The surface covered by this nanobody lies on a DUF4440 domain-containing protein from Pseudomonadota. It combines a helical face bearing glutamates and small alanines with neighbouring strands and loops, and it offers both charged groups and aromatic rings.

Target sequence: MSEVRTTQPETIHPTNIQCGDINQSTIIEEVRAAFNQYEQALMKNDLEALDRFFWADSRVIRFGANENLYGIEAIRAFRQARPTQGLARTLRETHITAFGQNFAIATTEFLRPGQPIGRQTQVWVCLAEGWRIVSAHVSALPSAMAEV

Starting nanobody sequence: QVQLQESGGGLVQAGGSLTLSCAVSGLTLSELNMGWFRQAPGKEREFVAAIYSRSIVTYYTDSVKGRFTISRDNAKNTVFLQMNSLKPEDTAVYYCAARGRRLGGLPKSPSEVDYWGQGTQVTVSS

Folding the sequences together gives this model.
């Protein structure tokens, strides 16, 4: 019984993430840069930039504090209808964790004066067109108010 | 071998526009953080703009913000610099620059650049 050893292009298969593949510094840098420019686009209400950071697909989901948005068209409609007042916020406790080369989770608290402390989770995936948010969740902590 | 070939330079009047191109061979753009530098006569080579290989994130030197736009076309393996509202101070040799994605960082200084193009002259007349 001889095994024929042929060299084929490696197909994309899930592989176990090793300890050394968590939080590789170059991957953290890429995701942090994207995270920061998304935050700046939010602060400016730059709808075009905000849209470009999201996965343009019907499967993307964004849960907000007061709305559930299924698919990119729902997210686009929400942004176009959203008041521009009160978008400014201060972030704290921003944590980015990367697993391998193409997946990361960014979590942060955010503060707007006179509002409950907000929390946001974003799932970032490096797709063919680059890093995109494929899932986002925003909530408020009802028992704590931002002091800013 | 990774090679960078600039084109699109020339003479243009102040207020005009030019588009520079940088064709990349030997490696795909998905593996390179790309940038543009320029060197005026008698001056050191200076950073102009950069873009990450795997995102839309870009950076610009202050003097060109709002006037210049870096972009990429992965299908053509080409990076562009759109230059609008040109000024005589923009006169320089423009160089395409690349840094391996796996090293991290954008090519924002000459010491961070792994590969240089040959340069293309841009002359802005007053």
């Amino acid at each position: 019984m001889s095994e024929v050893r042929t060299t084929q292009p490696e197909t994309i298969h899930p592989t176990n993430i090793q300890c050394g593949d968590i939080n590789q510094s170059t991957i953290i840098e890429e995701v942090r840069a994207a995270f920061n420019q998304y935050e700046q686009a939010l602060m400016k209400n730059d709808l075009e930039a905000l849209d470009r950071f999201f996965w343009a697909d019907s499967r993307v989901i964004r849960f907000g504090a007061n709305e559930n948005l299924y698919g990119i068209e729902a997210i686009r409609a929400f942004r176009q209808a959203r008041p521009t007042q009160g978008l400014a916020r201060t972030l704290r406790e921003t944590h980015i964790t990367a697993f391998g080369q193409n997946f990361a989770i960014a979590t942060t608290e955010f503060l707007r004066p006179g509002q409950p402390i907000g929390r946001q989770t974003q799932v970032w995936v490096c797709l063919a067109e680059g890093w995109r948010i494929v899932s986002a969740h925003v909530s408020a902590l009802p028992s704590a108010m931002a002091e800013v | 071998q990774v090679q960078l070939q600039e084109s699109g330079g020339g003479l243009v009047q102040a207020g005009g526009s030019l588009t520079l191109s940088c064709a990349v061979s030997g490696l795909t753009l998905s593996e390179l953080n790309m940038g543009w530098f320029r060197q005026a006569p008698g001056k050191e080579r200076e950073f102009v703009a950069a873009i990450y290989s795997r995102s839309i994130v870009t950076y610009y030197t202050d003097s060109v913000k709002g006037r210049f736009t870096i972009s990429r076309d992965n299908a053509k393996n080409t990076v562009f610099l759109q230059m609008n509202s040109l000024k005589p101070e923009d006169t320089a040799v423009y160089y395409c620059a690349a840094r391996g994605r796996r090293l991290g960082g954008l090519p924002k200084s000459p010491s961070e650049v792994d590969y240089w193009g040959q340069g293309t002259q841009v002359t802005v007349s007053s």

Residues are numbered sequentially along each chain, not by an antibody convention. The nanobody meets the target through two loops, CDR2 and CDR3. All structures and outcomes here are computed predictions, plausible but untested by experiment. Each round makes substitutions in the parent, the best design so far.

Round 1 combines I56→F and R102→V. In CDR2, I56 rests against target R52 and F53, while R102 in CDR3 grazes target T26. With these substitutions, predicted binding suffers. F56 keeps both neighbours and adds target R132, and V102 still grazes T26, but the backbone of binder T58 loses its hydrogen bond to target Q37. The loop may shift, though this round cannot assign the cost to either substitution.

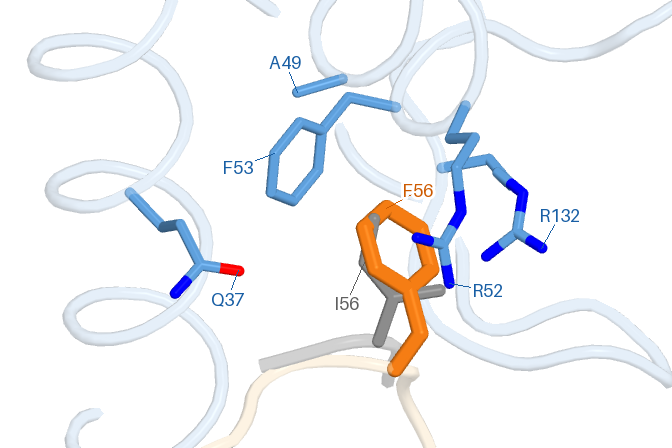
I56→F beside target Q37, R52, F53 and R132, with the old side chain gray, the new one orange and target residues blue. Dashes in these pictures mark polar contacts in a single prediction; a bond that most other predictions lack is treated as absent in the text.

Round 2 pairs Y52→I in CDR2 with G105→A in CDR3. Y52 hydrogen-bonds to target E29 and lies against target A33, and the G105 backbone also bonds to E29. For this variant, the modelled interface binds far worse. No reliable binding arrangement emerges. Isoleucine lacks the tyrosine hydroxyl and alanine restricts the backbone, so both links to the glutamate may be disturbed.

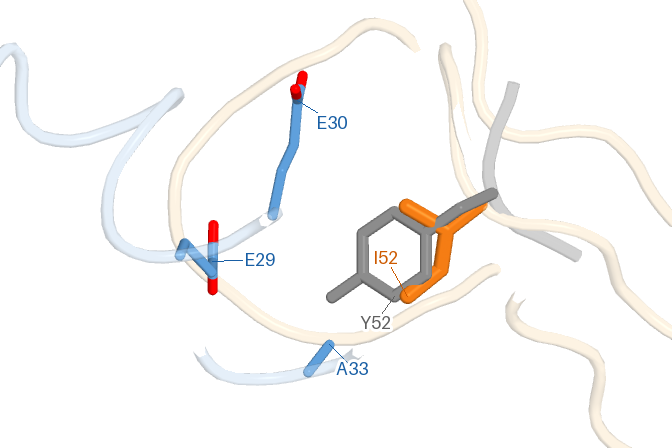
Y52→I with target E29, E30 and A33.

Round 3 makes R102→V alone, replacing the arginine that brushes target T26. Set against the parent, the variant is predicted to be a far weaker binder. It cannot be placed on the target with confidence. So marginal a contact does not explain the loss, although removing a positive charge near acidic residues could contribute.

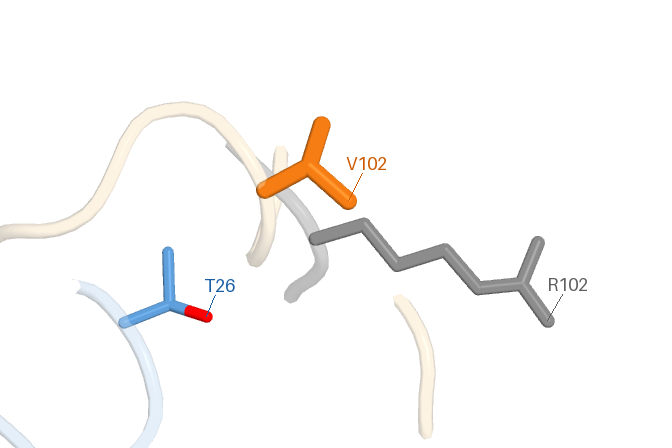
R102→V next to target T26.

Round 4 makes I56→F alone, enlarging the side chain that meets target R52 and F53. Owing to this substitution, the computed complex weakens greatly. Its geometry is uncertain, and the contacts do not explain why each half of round 1 fares worse than the pair.

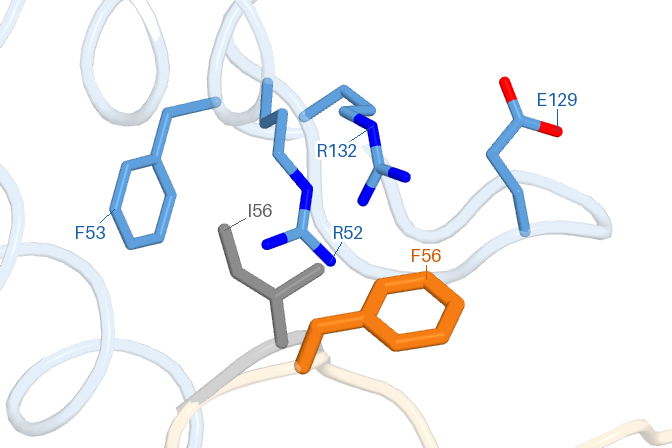
I56→F, overlaid on the parent's pose, near target R52, F53, E129 and R132.

Round 5 joins R54→P to I56→L, both in CDR2. R54 forms a salt bridge with target E30, hydrogen-bonds to target N102 and the backbone of target Q101, and lies against target C126 and W131. Its backbone also pairs with that of W131. I56 touches target R52 and F53. The substitutions may render the binder far less potent than the parent, according to the prediction. No dependable pose results. Proline lacks both the charged group and the backbone amide hydrogen, making it a likely cause, but the leucine's share is unknown.

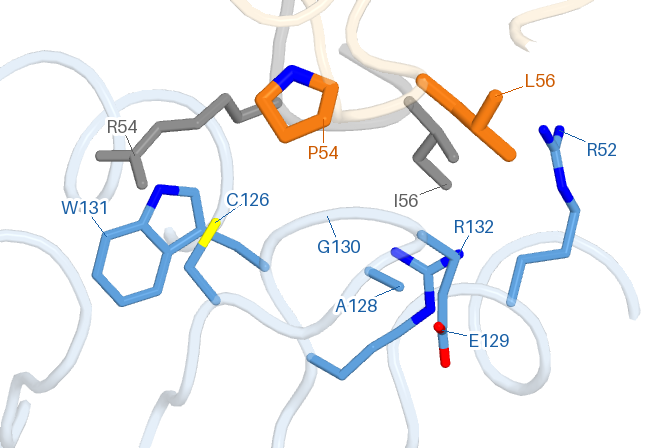
R54→P and I56→L, overlaid on the parent's pose, among target R52, C126, W131 and R132.

Round 6 applies R54→M to the arginine that links target E30, Q101, N102, C126 and W131. With methionine here, predicted binding suffers severely, and the nanobody's placement becomes unclear. Methionine is long and flexible but uncharged, which suggests that nonpolar contact cannot replace the arginine's polar network.

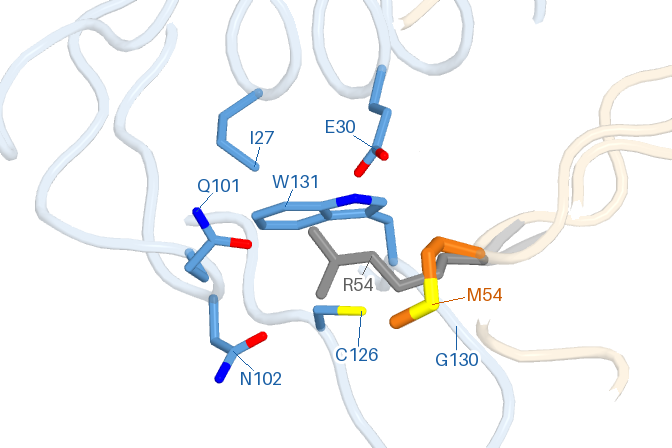
R54→M, overlaid on the parent's pose, with target E30, Q101, N102, C126 and W131.

Round 7 introduces R101→D and G104→T in CDR3. Binder R101 hydrogen-bonds to target Q101, and G104 skims target T26 and E29. For this variant, the interface is expected to bind far worse. No trustworthy contacts can be read from it. Aspartate may be repelled by the target's glutamates, or threonine may strain a turn that suits glycine, and the two effects cannot be separated.

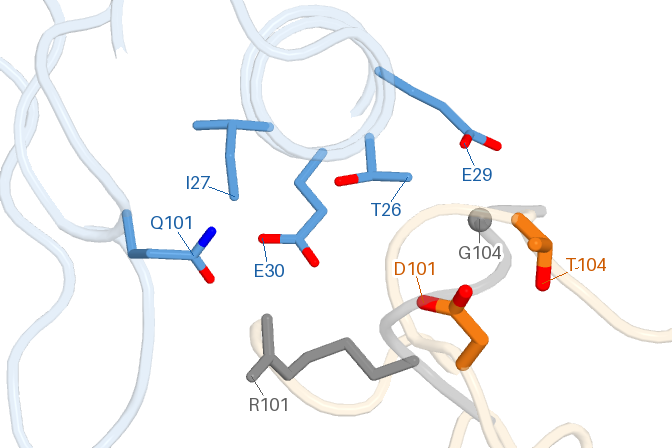
R101→D and G104→T, overlaid on the parent's pose, near target T26, E29, E30 and Q101.

Round 8 makes G105→K, where the binder's backbone hydrogen-bonds to target E29. Compared with the parent, the variant is a weaker binder in the model. K105 only brushes E29, and the hydrogen bond is gone. Although lysine complements glutamate in charge, glycine's flexibility probably matters more because it lets the backbone approach.

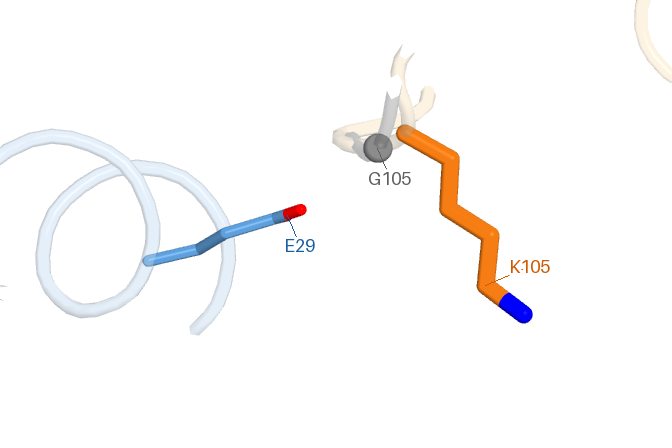
G105→K beside target E29.

Round 9 makes R54→G, removing the side chain that bridges to target E30 and lies along target C126 and W131. As a result, the predicted complex weakens sharply and has no well-defined arrangement. Glycine can still form backbone hydrogen bonds, so that capacity alone appears insufficient.

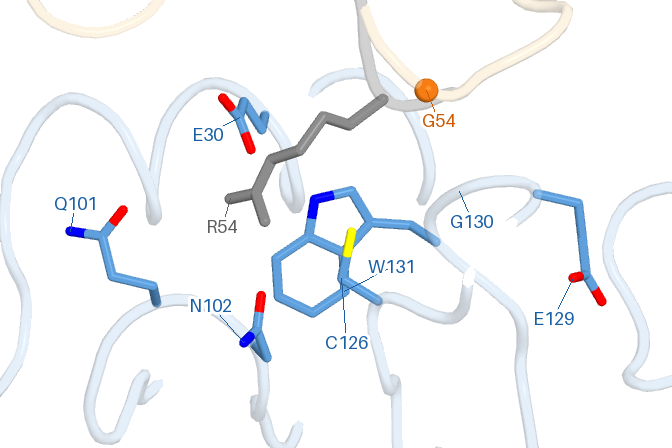
R54→G, overlaid on the parent's pose, with target E30, Q101, N102, C126 and W131.

Round 10 makes V57→Y in CDR2, where valine nestles among target A33, A34, Q37 and F53. The model suggests that this renders the binder much less potent than the parent. No convincing fit is found. A space that accommodates valine is probably too tight for a phenolic ring.

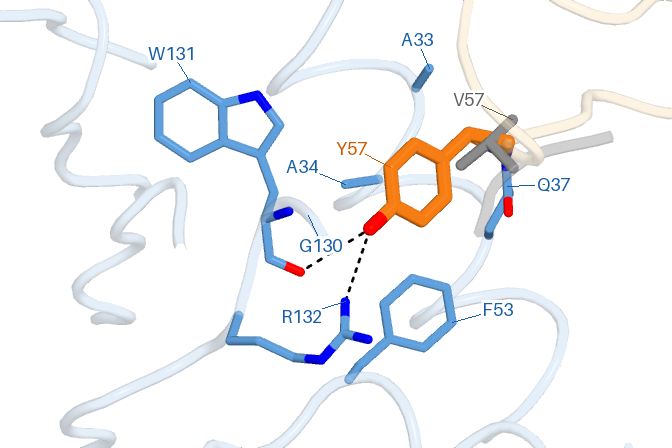
V57→Y among target A33, A34, Q37 and F53.

Round 11 makes R54→N, placing a short amide where arginine reaches target E30, Q101 and N102. With asparagine, computed binding suffers heavily, and the pose is unresolved. Polarity without the arginine's length and charge seems inadequate. The starting design remains the parent.

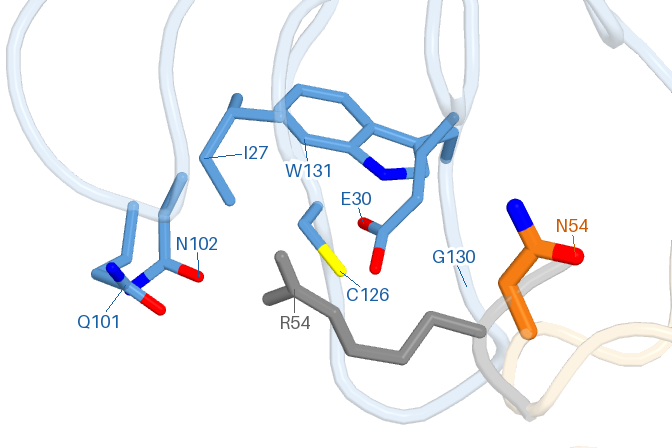
R54→N, overlaid on the parent's pose, near target E30, Q101, N102 and W131.

Round 12 combines I56→F with L103→R. I56 lies against target R52 and F53, while L103 in CDR3 lightly touches target T26. For this variant, the modelled interface binds better, and it becomes the parent. F56 adds target R132 to its neighbours, and R103 still only grazes T26. An aromatic ring can interact favorably with arginines, and the added positive charge may suit the acidic helix. Yet F56 also appears in the losing variants of rounds 1 and 4. Only L103→R distinguishes this design from round 4, so it matters alongside F56, for reasons its contacts do not reveal.

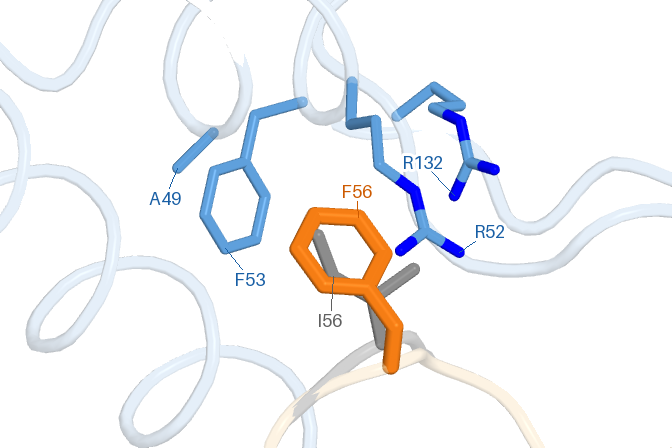
I56→F with target A49, R52, F53 and R132.

Round 13 makes Y52→W. In the new parent, the tyrosine hydrogen-bonds to target E29 and rests on target E29 and A33. Set against that parent, the variant is predicted to be a stronger binder, and it is carried forward. W52 gives up the hydrogen bond but covers target E29, E30 and A33, while binder R101 gains contact with E30. The broader ring probably repays the lost bond through closer packing. The bond from binder T58 to target Q37 also disappears, so its loss alone is unlikely to explain round 1.

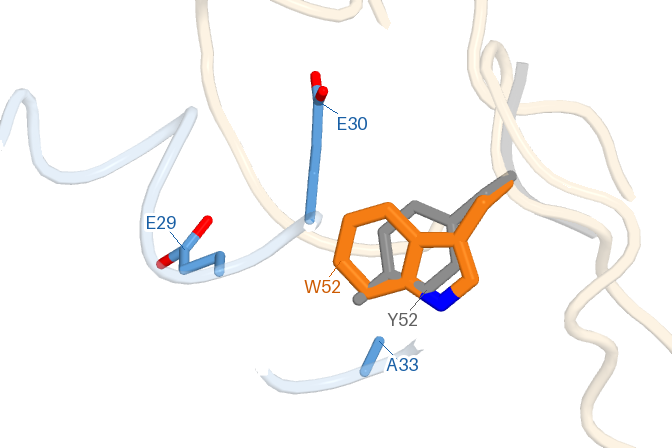
Y52→W against target E29, E30 and A33.

Round 14 makes S55→A in CDR2, where the parent's serine just reaches target G130. Owing to this substitution, the modelled complex weakens, and serine is retained. A55 makes glancing contact with target E30, A34 and W131, while binder V57 loses its packing against target A34 and F53. The serine hydroxyl may help hold the loop in a shape that seats the valine.

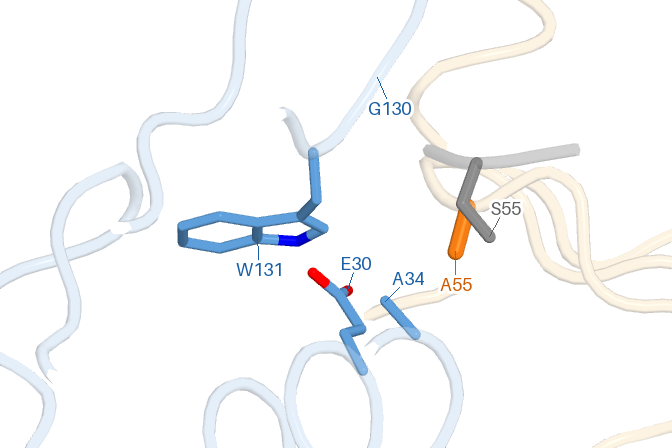
S55→A near target E30, A34, G130 and W131.

Round 15 pairs W52→I with R54→Y. W52 covers target E29, E30 and A33, and R54 maintains its network with target E30, Q101, N102, C126 and W131. Together, the substitutions are expected to leave the binder far less potent than the parent. No credible pose remains. The loss of the broad ring and of the salt bridge may both contribute.

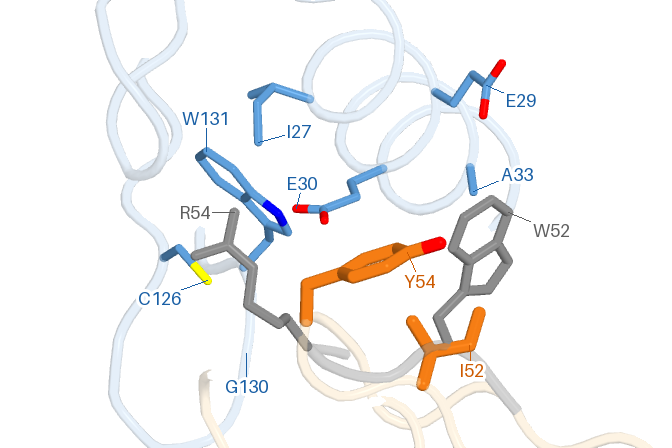
W52→I and R54→Y with target E29, E30, A33, C126 and W131.

The best design overall comes from round 13 and carries Y52→W, I56→F and L103→R. Its interface is confidently modelled, and its predicted binding is far better than that of the start.

Final nanobody sequence: QVQLQESGGGLVQAGGSLTLSCAVSGLTLSELNMGWFRQAPGKEREFVAAIWSRSFVTYYTDSVKGRFTISRDNAKNTVFLQMNSLKPEDTAVYYCAARGRRRGGLPKSPSEVDYWGQGTQVTVSS

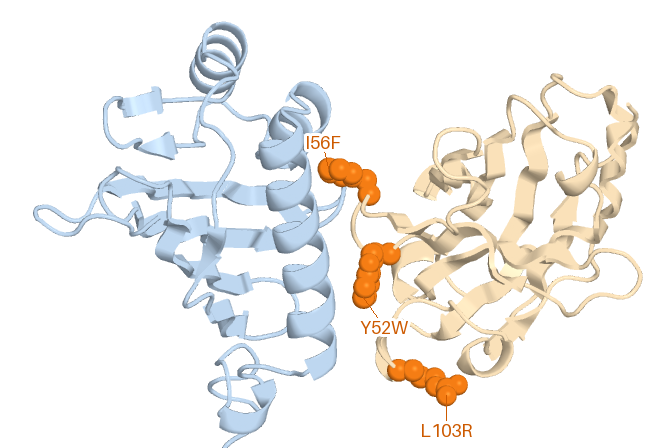
The whole final complex, with the target pale blue, the binder pale orange and the side chains that differ from the start as orange spheres.

Against this target, the predictions favor an interface carried mainly by CDR2. They favor arginine at binder position 54, which pairs with target E30 and reaches target Q101, N102, C126 and W131. Around it, they favor a broad aromatic ring at 52 to cover the helix, serine at 55 and a compact valine at 57. Phenylalanine at 56, beside target R52, F53 and R132, is favored only in the designs that also carry binder R103.

In CDR3, the favored design keeps R101, which ends up salt-bridged to target E30 and hydrogen-bonded to target Q101. It also keeps R102, along with G105 for its backbone bond to target E29. The predictions argue against replacing binder R54, putting a large ring at 57, adding a side chain at 105 or removing positive charge from CDR3.